# A helical minibinder against a DUF2240 family protein

The site on this Methanoplanus DUF2240 family protein posed a problem of mixed chemistry: nonpolar side chains on helices and loops lay among lysines, an arginine and acidic residues. A binder had to cover the former without stranding the latter away from water or a partner.

Target sequence, possibly one domain of the protein: MLKQTIASPFKSMRKDGLKKNEIIYYLTLDRRWMNKDQAEKVIKIGLEEGLLTKEKDMLSPAFDASSVEIPIGFKPGSEILKRRDPVEEILGRIAEKNKAEISKVTAEMNELIRVNFDGHLSAAAASVILARKYGVPFEEYLSELKKQAKVT

Starting binder: SDEEELLEFLLLELKKIMKKLKEKGSKKDAIKAFKQASKLVNMAGLSEELREKAIKEIKNMFLKDMLSQ

Here is the predicted structure of the unmutated complex.
């Protein structure tokens, strides 16, 4: 969905590059898909994910926008703007597998951090260790977890 | 592979543990950091090859930190 959302203004205007304000105008006023703050977030995420490139004041897709198929009635959902919390997702999967309250799983994670690591282990690393303990899949979150670890 | 991606993540998190314990600056805290890093790697369930690689990287981090002090 994010790739289609980014491709749409370039396809509509038949251009390989657009100014930031042109993309914002398209997403907010032309399509009325989102407000200005959300449109700015789409651009920020697109740059961070490598879907957009910037030279001076021009933004360009890092992919062939003309080849992206946009279905009739396409409308981006708010989920494209959410950065999912991988820790919360992992704890939820553990809770579901163990048929336990998420508060109990969270308490077990916090005890692991306190008892085994004197409070120095992050929740991100602790959630992965706990997922391994209970045989819960977590590998799909590793890319995002690594990105977050580098920022903090 | 998935195990290599896990190792990369763990090494990033281990650097954070070492930074927190480095701020205390004692030899006892450095030994504790090494023990905690090794414990994390063991709990991750990596293959023996990747576990040995991880331990080697942890030792290099400690040596680098000691030389910078």
């Amino acid at each position: 969905m994010l790739k289609q959302t980014i491709a749409s203004p370039f396809k509509s205007m038949r251009k390989d590059g657009l100014k930031k304000n042109e993309i914002i105008y398209y997403l907010t006023l032309d399509r009325r898909w989102m407000n200005k703050d959300q449109a700015e977030k789409v651009i920020k995420i697109g740059l961070e994910e490598g879907l957009l490139t910037k030279e001076k004041d021009m933004l360009s897709p890092a992919f062939d926008a003309s080849s992206v198929e946009i279905p009739i009635g396409f409308k981006p959902g708010s989920e494209i703007l959410k950065r999912r919390d991988p820790v919360e997702e992992i704890l939820g999967r553990i809770a579901e597998k163990n048929k336990a309250e998420i508060s109990k799983v969270t308490a077990e994670m916090n005890e692991l951090i306190r008892v085994n690591f004197d409070g120095h282990l992050s929740a991100a690393a602790a959630s992965v260790i706990l997922a391994r303990k209970y045989g819960v899949p977590f590998e799909e979150y590793l890319s995002e977890l690594k990105k977050q670890a580098k920022v903090t | 592979s998935d195990e290599e991606e896990l190792l990369e993540f763990l090494l990033l998190e281990l650097k954070k543990i070492m930074k927190k314990l480095k701020e205390k600056g004692s030899k006892k805290d450095a030994i504790k950091a090494f023990k905690q890093a090794s414990k994390l790697v063991n709990m991750a369930g990596l293959s023996e090859e990747l576990r040995e690689k991880a331990i080697k990287e942890i030792k290099n981090m400690f040596l680098k930190d000691m030389l910078s002090q």

All structures and binding outcomes here came from computation, not measurement. The binder had 69 residues and met the target through the first two of its three helices; every residue numbered above 100 is the target's. Each mutant was made from, and compared with, the best design so far, called the reference.

## The Lys146 patch and the Phe117 loop

Our model estimated that Leu12Phe with Lys39Asn left binding about the same. Leu12, on helix 1, had touched Lys146, Ala149 and Lys150, whereas the ring reached only Ala149. On helix 2, Asn39 gave up the lysine's contacts with Asn116 and Phe117. New nonpolar contacts from Leu10, Leu14 and Ile17 may have compensated. The starting design remained the reference.

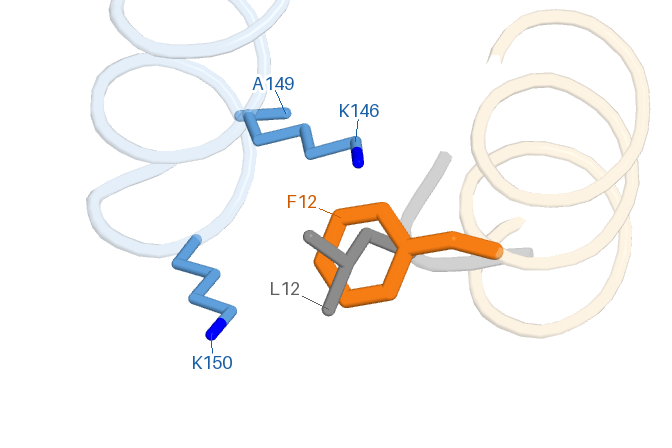
Leu12Phe beside Lys146, Ala149 and Lys150, with the old side chain gray, the new one orange and target residues blue. Here and below, any dashes link polar atoms that lie close in one sampled model; the text follows the consensus of the predictions, so the two can differ.

Asp2Asn, Phe9Leu, Lys16Arg and Lys32Arg, placed together in the reference, seemed strongly unfavorable to predicted binding. Phe9 had spanned Ala124, Ala125, Val128, Leu142, Leu145 and Lys146; the smaller leucine kept only the last two, making an underfilled pocket the likeliest cause. Arg16 also traded a hydrogen bond with Thr152 for one to the His120 backbone, while Asn2 stayed against Glu139 and Arg32 still paired with Asp118.

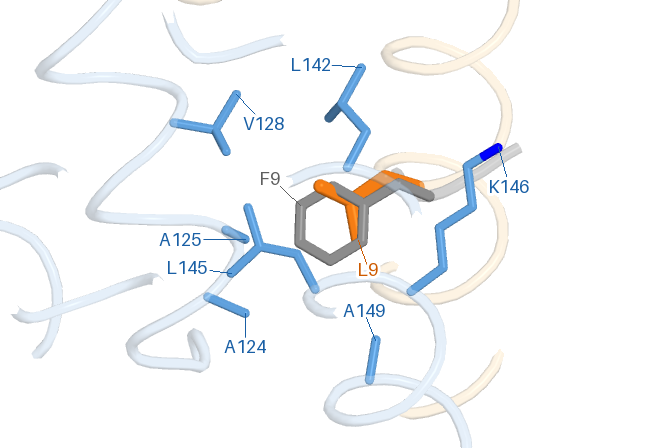
Phe9Leu among Ala124, Ala125, Val128, Leu142 and Leu145.

As a result of Glu8Arg and Lys39Leu, predicted affinity decreased. Glu8 had formed a salt bridge with Lys146, and arginine put a like charge there instead. Leu39 lay against Asn116 and Phe117 but lost the backbone hydrogen bond. Since that bond had been lost before without net cost, the charge reversal was the stronger suspect.

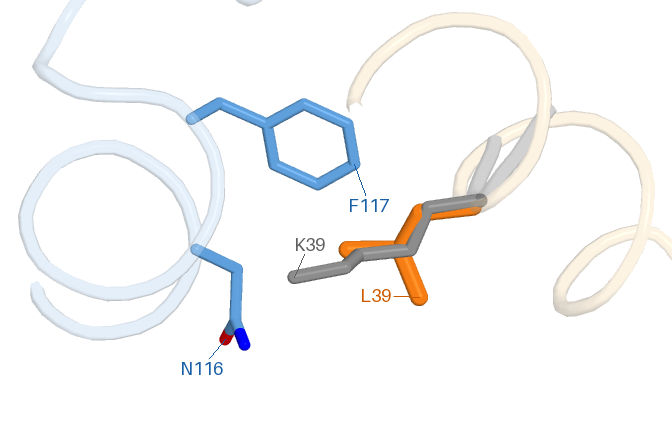
Lys39Leu next to Asn116 and Phe117.

## Helix 2 and the surface around Ile129

Relative to the reference, Leu12Ile, Lys32Arg, Leu40Ile and Ala44Phe together seemed to favor complex formation in the model. Ala44 had offered only a backbone hydrogen bond to Arg132, whereas phenylalanine covered Val128, Ile129, Arg132 and Phe138. Ile40 kept Phe117 and Ile129 but released Leu121, Ile12 kept Ala149 and Lys150, and Arg32 merely grazed Asp118. Added nonpolar burial was a plausible explanation, though no substitution was isolated. All four were carried forward in the new reference.

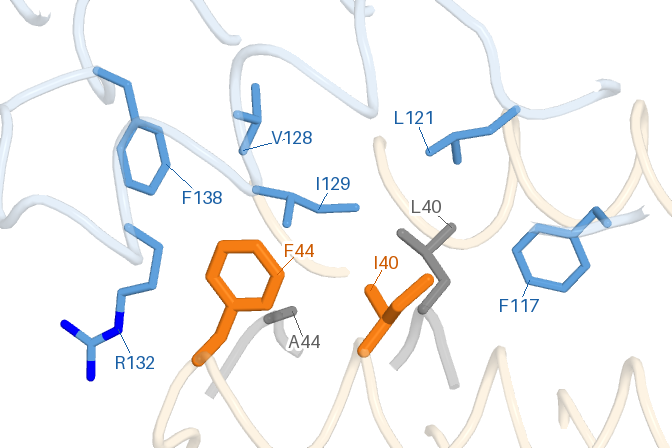
Ala44Phe and Leu40Ile with Phe117, Leu121, Val128, Ile129, Arg132 and Phe138.

For predicted binding, the combination of Glu8Gly, Leu14Ile, Gln36Asn and Ala37Phe was highly detrimental. Glycine gave up salt bridges to Lys146 and Lys150 and probably weakened helix 1, which lost its hold on Leu142. The shorter Asn36 hydrogen-bonded to the backbone of Asn116 instead of Phe117. Positions 14 and 37 touched Phe117 both before and after.

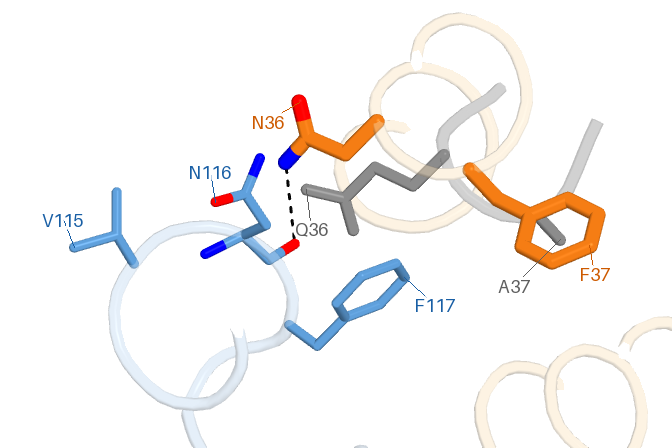
Gln36Asn and Ala37Phe beside Val115, Asn116 and Phe117.

In the presence of Ile12Ala, Leu14Gln, Phe44Tyr and Phe62Leu, modelled binding appeared greatly diminished. The complex could not be placed reliably, so only the old contacts offered clues. Alanine shrank the side chain against Ala149 and Lys150, glutamine put an amide where leucine had met Phe117, and tyrosine added a hydroxyl near Val128 and Ile129. Phe62, on helix 3, had made no lasting target contact but might have supported the fold.

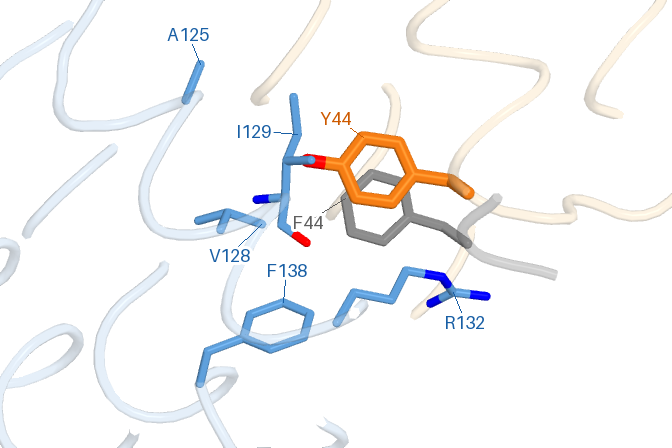
Phe44Tyr near Val128, Ile129, Arg132 and Phe138.

The model estimated that Met43Glu with Phe44Pro did not appreciably change binding. Glu43 kept a backbone hydrogen bond to Arg132 but left Ile129, and proline only brushed Arg132 in place of the ring's broad coverage. New contacts from Leu6 to Arg132 and from Gln36 to Val115 and Asn116 may have offset this. The result argued against treating Phe44 as indispensable, although the reference retained it.

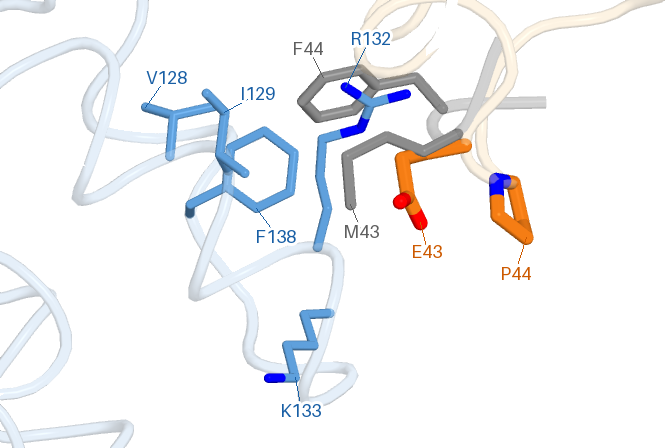
Phe44Pro and Met43Glu near Val128, Ile129, Arg132 and Phe138.

## Helix 1 and the loop from Phe117 to His120

Ile12Tyr and Leu21Tyr, introduced into the reference, seemed unfavorable to predicted binding. Leu21 had rested on Phe117 and Asp118, and tyrosine formed hydrogen bonds to Asp118 and the Phe117 backbone. Tyr12 kept Ala149 but lost Lys150, much as phenylalanine had in a tolerated mutant, so the contacts did not clearly explain the decline. New hydrogen bonds may simply not have repaid the cost of displacing water.

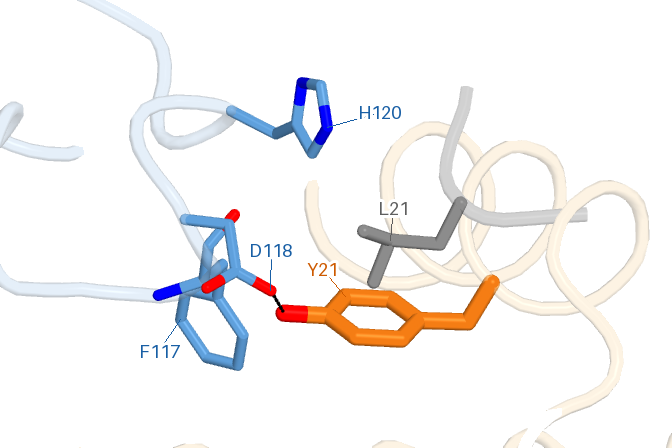
Leu21Tyr beside Phe117, Asp118 and His120.

With Glu8Lys, Glu13Asn, Leu14Lys and Gln36Phe, predicted affinity fell sharply. No dependable arrangement of the complex emerged. Lysines replaced both the acidic partner of Lys146 and Lys150 and a nonpolar neighbor of Phe117. Asn13 may have been too short to preserve the glutamate's hydrogen bond to Ser122, and Phe36 could not reproduce the glutamine's side-chain hydrogen bonding.

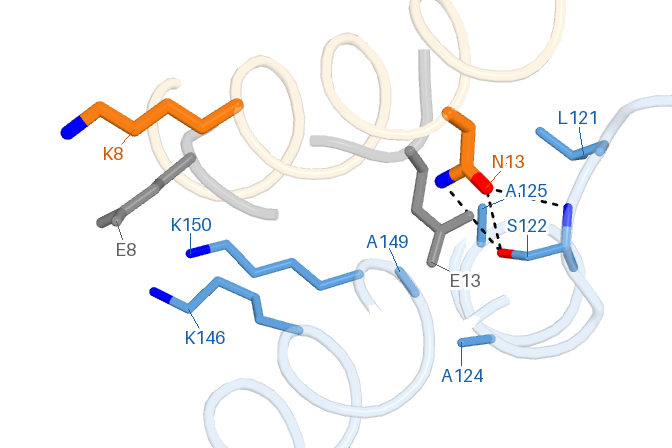
Glu13Asn and Glu8Lys with Ser122, Ala125, Lys146 and Lys150.

Compared with the reference, Lys16Leu, Lys20Thr, Gln36Phe and Phe44Gln seemed to strongly disfavor the modelled complex, whose geometry was again uncertain. Lys16 had hydrogen-bonded to Thr152 and the Ala149 backbone, which a leucine side chain could not do, and Lys20 had leaned on His120. On helix 2, a ring displaced the polar partner of the Phe117 backbone, while an amide replaced the ring on Val128 and Ile129. Any of these could have contributed.

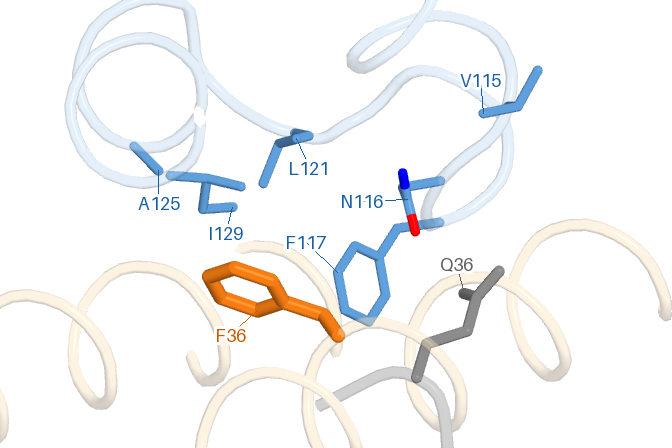
Gln36Phe, laid onto the reference's pose, near Val115, Asn116 and Phe117.

For predicted binding, Lys20Ala with Arg51Lys was essentially neutral. Alanine still touched His120, suggesting that this contact needed neither the lysine's length nor its charge. Position 51, on helix 3, made no persistent target contact with either side chain. Neither substitution was kept.

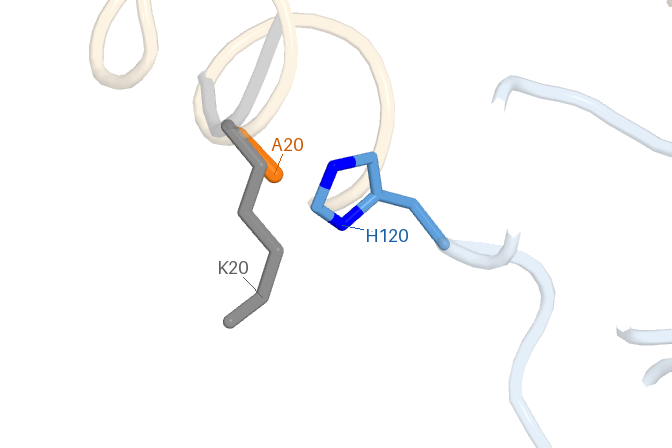
Lys20Ala against His120.

With Glu5Lys, Ile12Leu, Ala37Phe and Phe62Leu present, computed binding appeared much weaker. Glu5 had lain against Leu142 and formed a salt bridge with Lys146; lysine scarcely reached either and probably repelled the latter. Leu12, although the original residue, now lacked steady contact with Ala149 and Lys150. Position 37 stayed on Phe117, and position 62 remained out of contact.

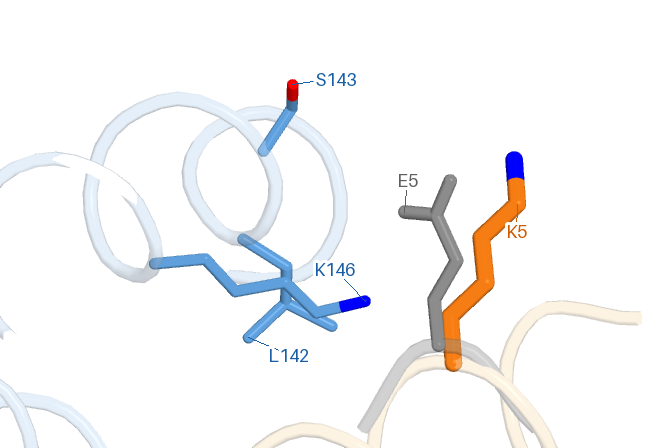
Glu5Lys near Leu142, Ser143 and Lys146.

Our model estimated that Lys20Ala with Leu50Asn boosted binding. Ala20 again preserved the His120 contact, and an unfavorable approach of Asp29 to Asp118 disappeared. Position 50, on helix 3, had no stable target contact before or after. Because Lys20Ala had been neutral alongside Arg51Lys, Leu50Asn may have helped indirectly, but the contacts did not reveal how. Both substitutions entered the new reference.

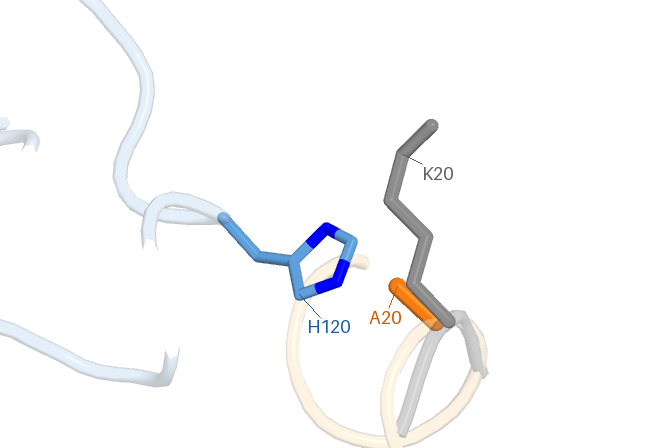
Lys20Ala and the neighboring His120.

## The start of helix 1 and the surface around Leu142

Placed in this reference, Glu5Lys, Phe9Leu, Met61Ile and Gln69Leu seemed highly unfavorable to predicted binding. Lys5 gained a hydrogen bond to Ser143 but forfeited the Lys146 salt bridge. Leu9 once more withdrew from Ala124, Ala125, Val128 and Leu142. Positions 61 and 69 had no regular contact with the target, so the two helix 1 substitutions were the more probable causes.

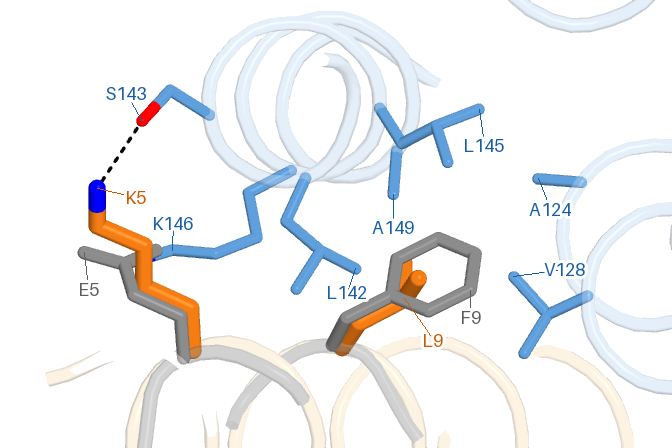
Phe9Leu and Glu5Lys with Ala124, Val128, Leu142, Ser143, Leu145 and Lys146.

Following Phe9Tyr, Gln36Val, Met43Ile and Phe44Asn, predicted affinity dropped steeply. Tyr9 kept most of the pocket contacts and hydrogen-bonded to the Ala125 backbone, so the clearer losses lay on helix 2. Val36 touched Phe117 without the hydrogen bond, Ile43 left Ile129 and Arg132, and Asn44 retained only Arg132. Since positions 43 and 44 had tolerated similar losses before, the substitution at 36 or a buried hydroxyl at 9 may have mattered more.

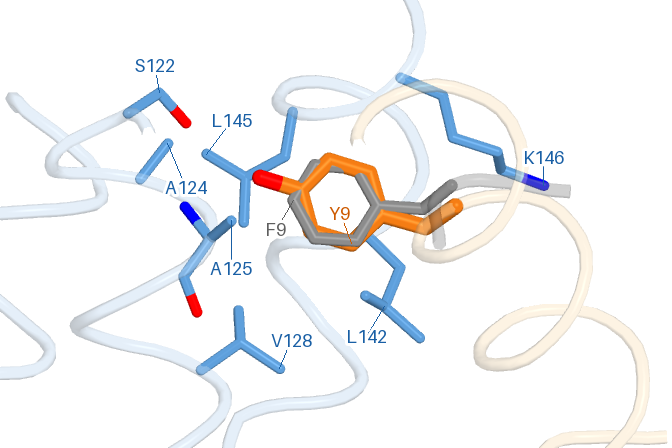
Phe9Tyr among Ala124, Ala125, Val128, Leu142 and Leu145.

Relative to the reference, Asp2Asn and Glu5Leu seemed to disfavor the predicted complex. Position 2 touched Glu139 as either acid or amide. Leu5 kept Leu142 but could not form the salt bridge with Lys146, and Phe9 slipped off Leu142. Losing the charge pair was the simplest explanation, consistent with both Glu5Lys mutants.

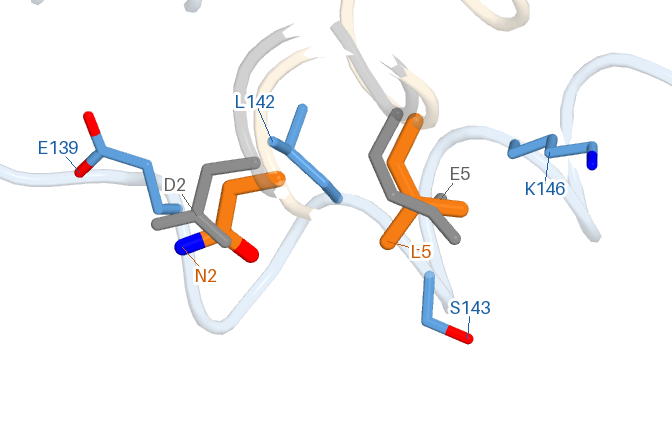
Glu5Leu and Asp2Asn beside Glu139, Leu142, Ser143 and Lys146.

## The interface as a whole

The best design carried Leu12Ile, Lys20Ala, Lys32Arg, Leu40Ile, Ala44Phe and Leu50Asn. Its interface was modelled with confidence, and its predicted binding was far better than that of the starting design.

Final binder: SDEEELLEFLLIELKKIMKALKEKGSKKDAIRAFKQASKIVNMFGLSEENREKAIKEIKNMFLKDMLSQ

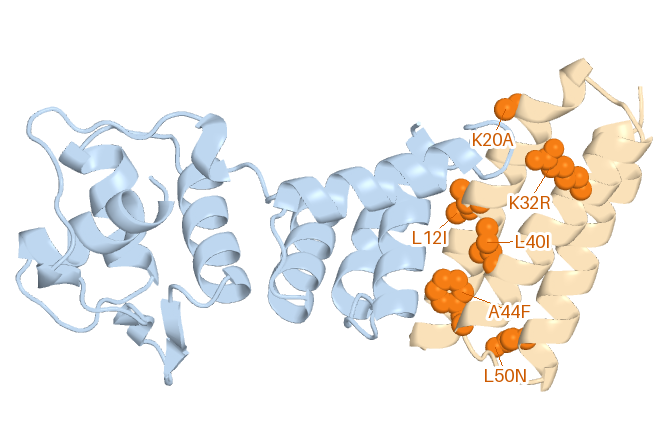
The final complex, with the target pale blue, the binder pale orange and the side chains that differ from the start as orange spheres.

The predictions favored a helix 1 anchored by Phe9 in the pocket formed by Ala124, Ala125, Val128, Leu142 and Leu145, with acidic residues at 5 and 8 facing Lys146. The best design also held Ile12 against Ala149 and Lys150, and Glu13 and Lys16 as hydrogen-bond partners for Ser122 and Thr152. It surrounded Phe117 with aliphatic side chains at 14, 17, 21, 37 and 40, while Gln36 engaged that residue's backbone. Alanine sufficed at 20. Phe44 covered the patch around Ile129, although a mutant with proline there did about as well.

The predictions argued against positive or neutral residues at 5 and 8, a smaller side chain at 9, replacing Gln36, and polar residues at 14. Each of these was seen only alongside other substitutions, so the recurring patterns, particularly acidic partners for Lys146 and a filled pocket at position 9, were the firmest guides.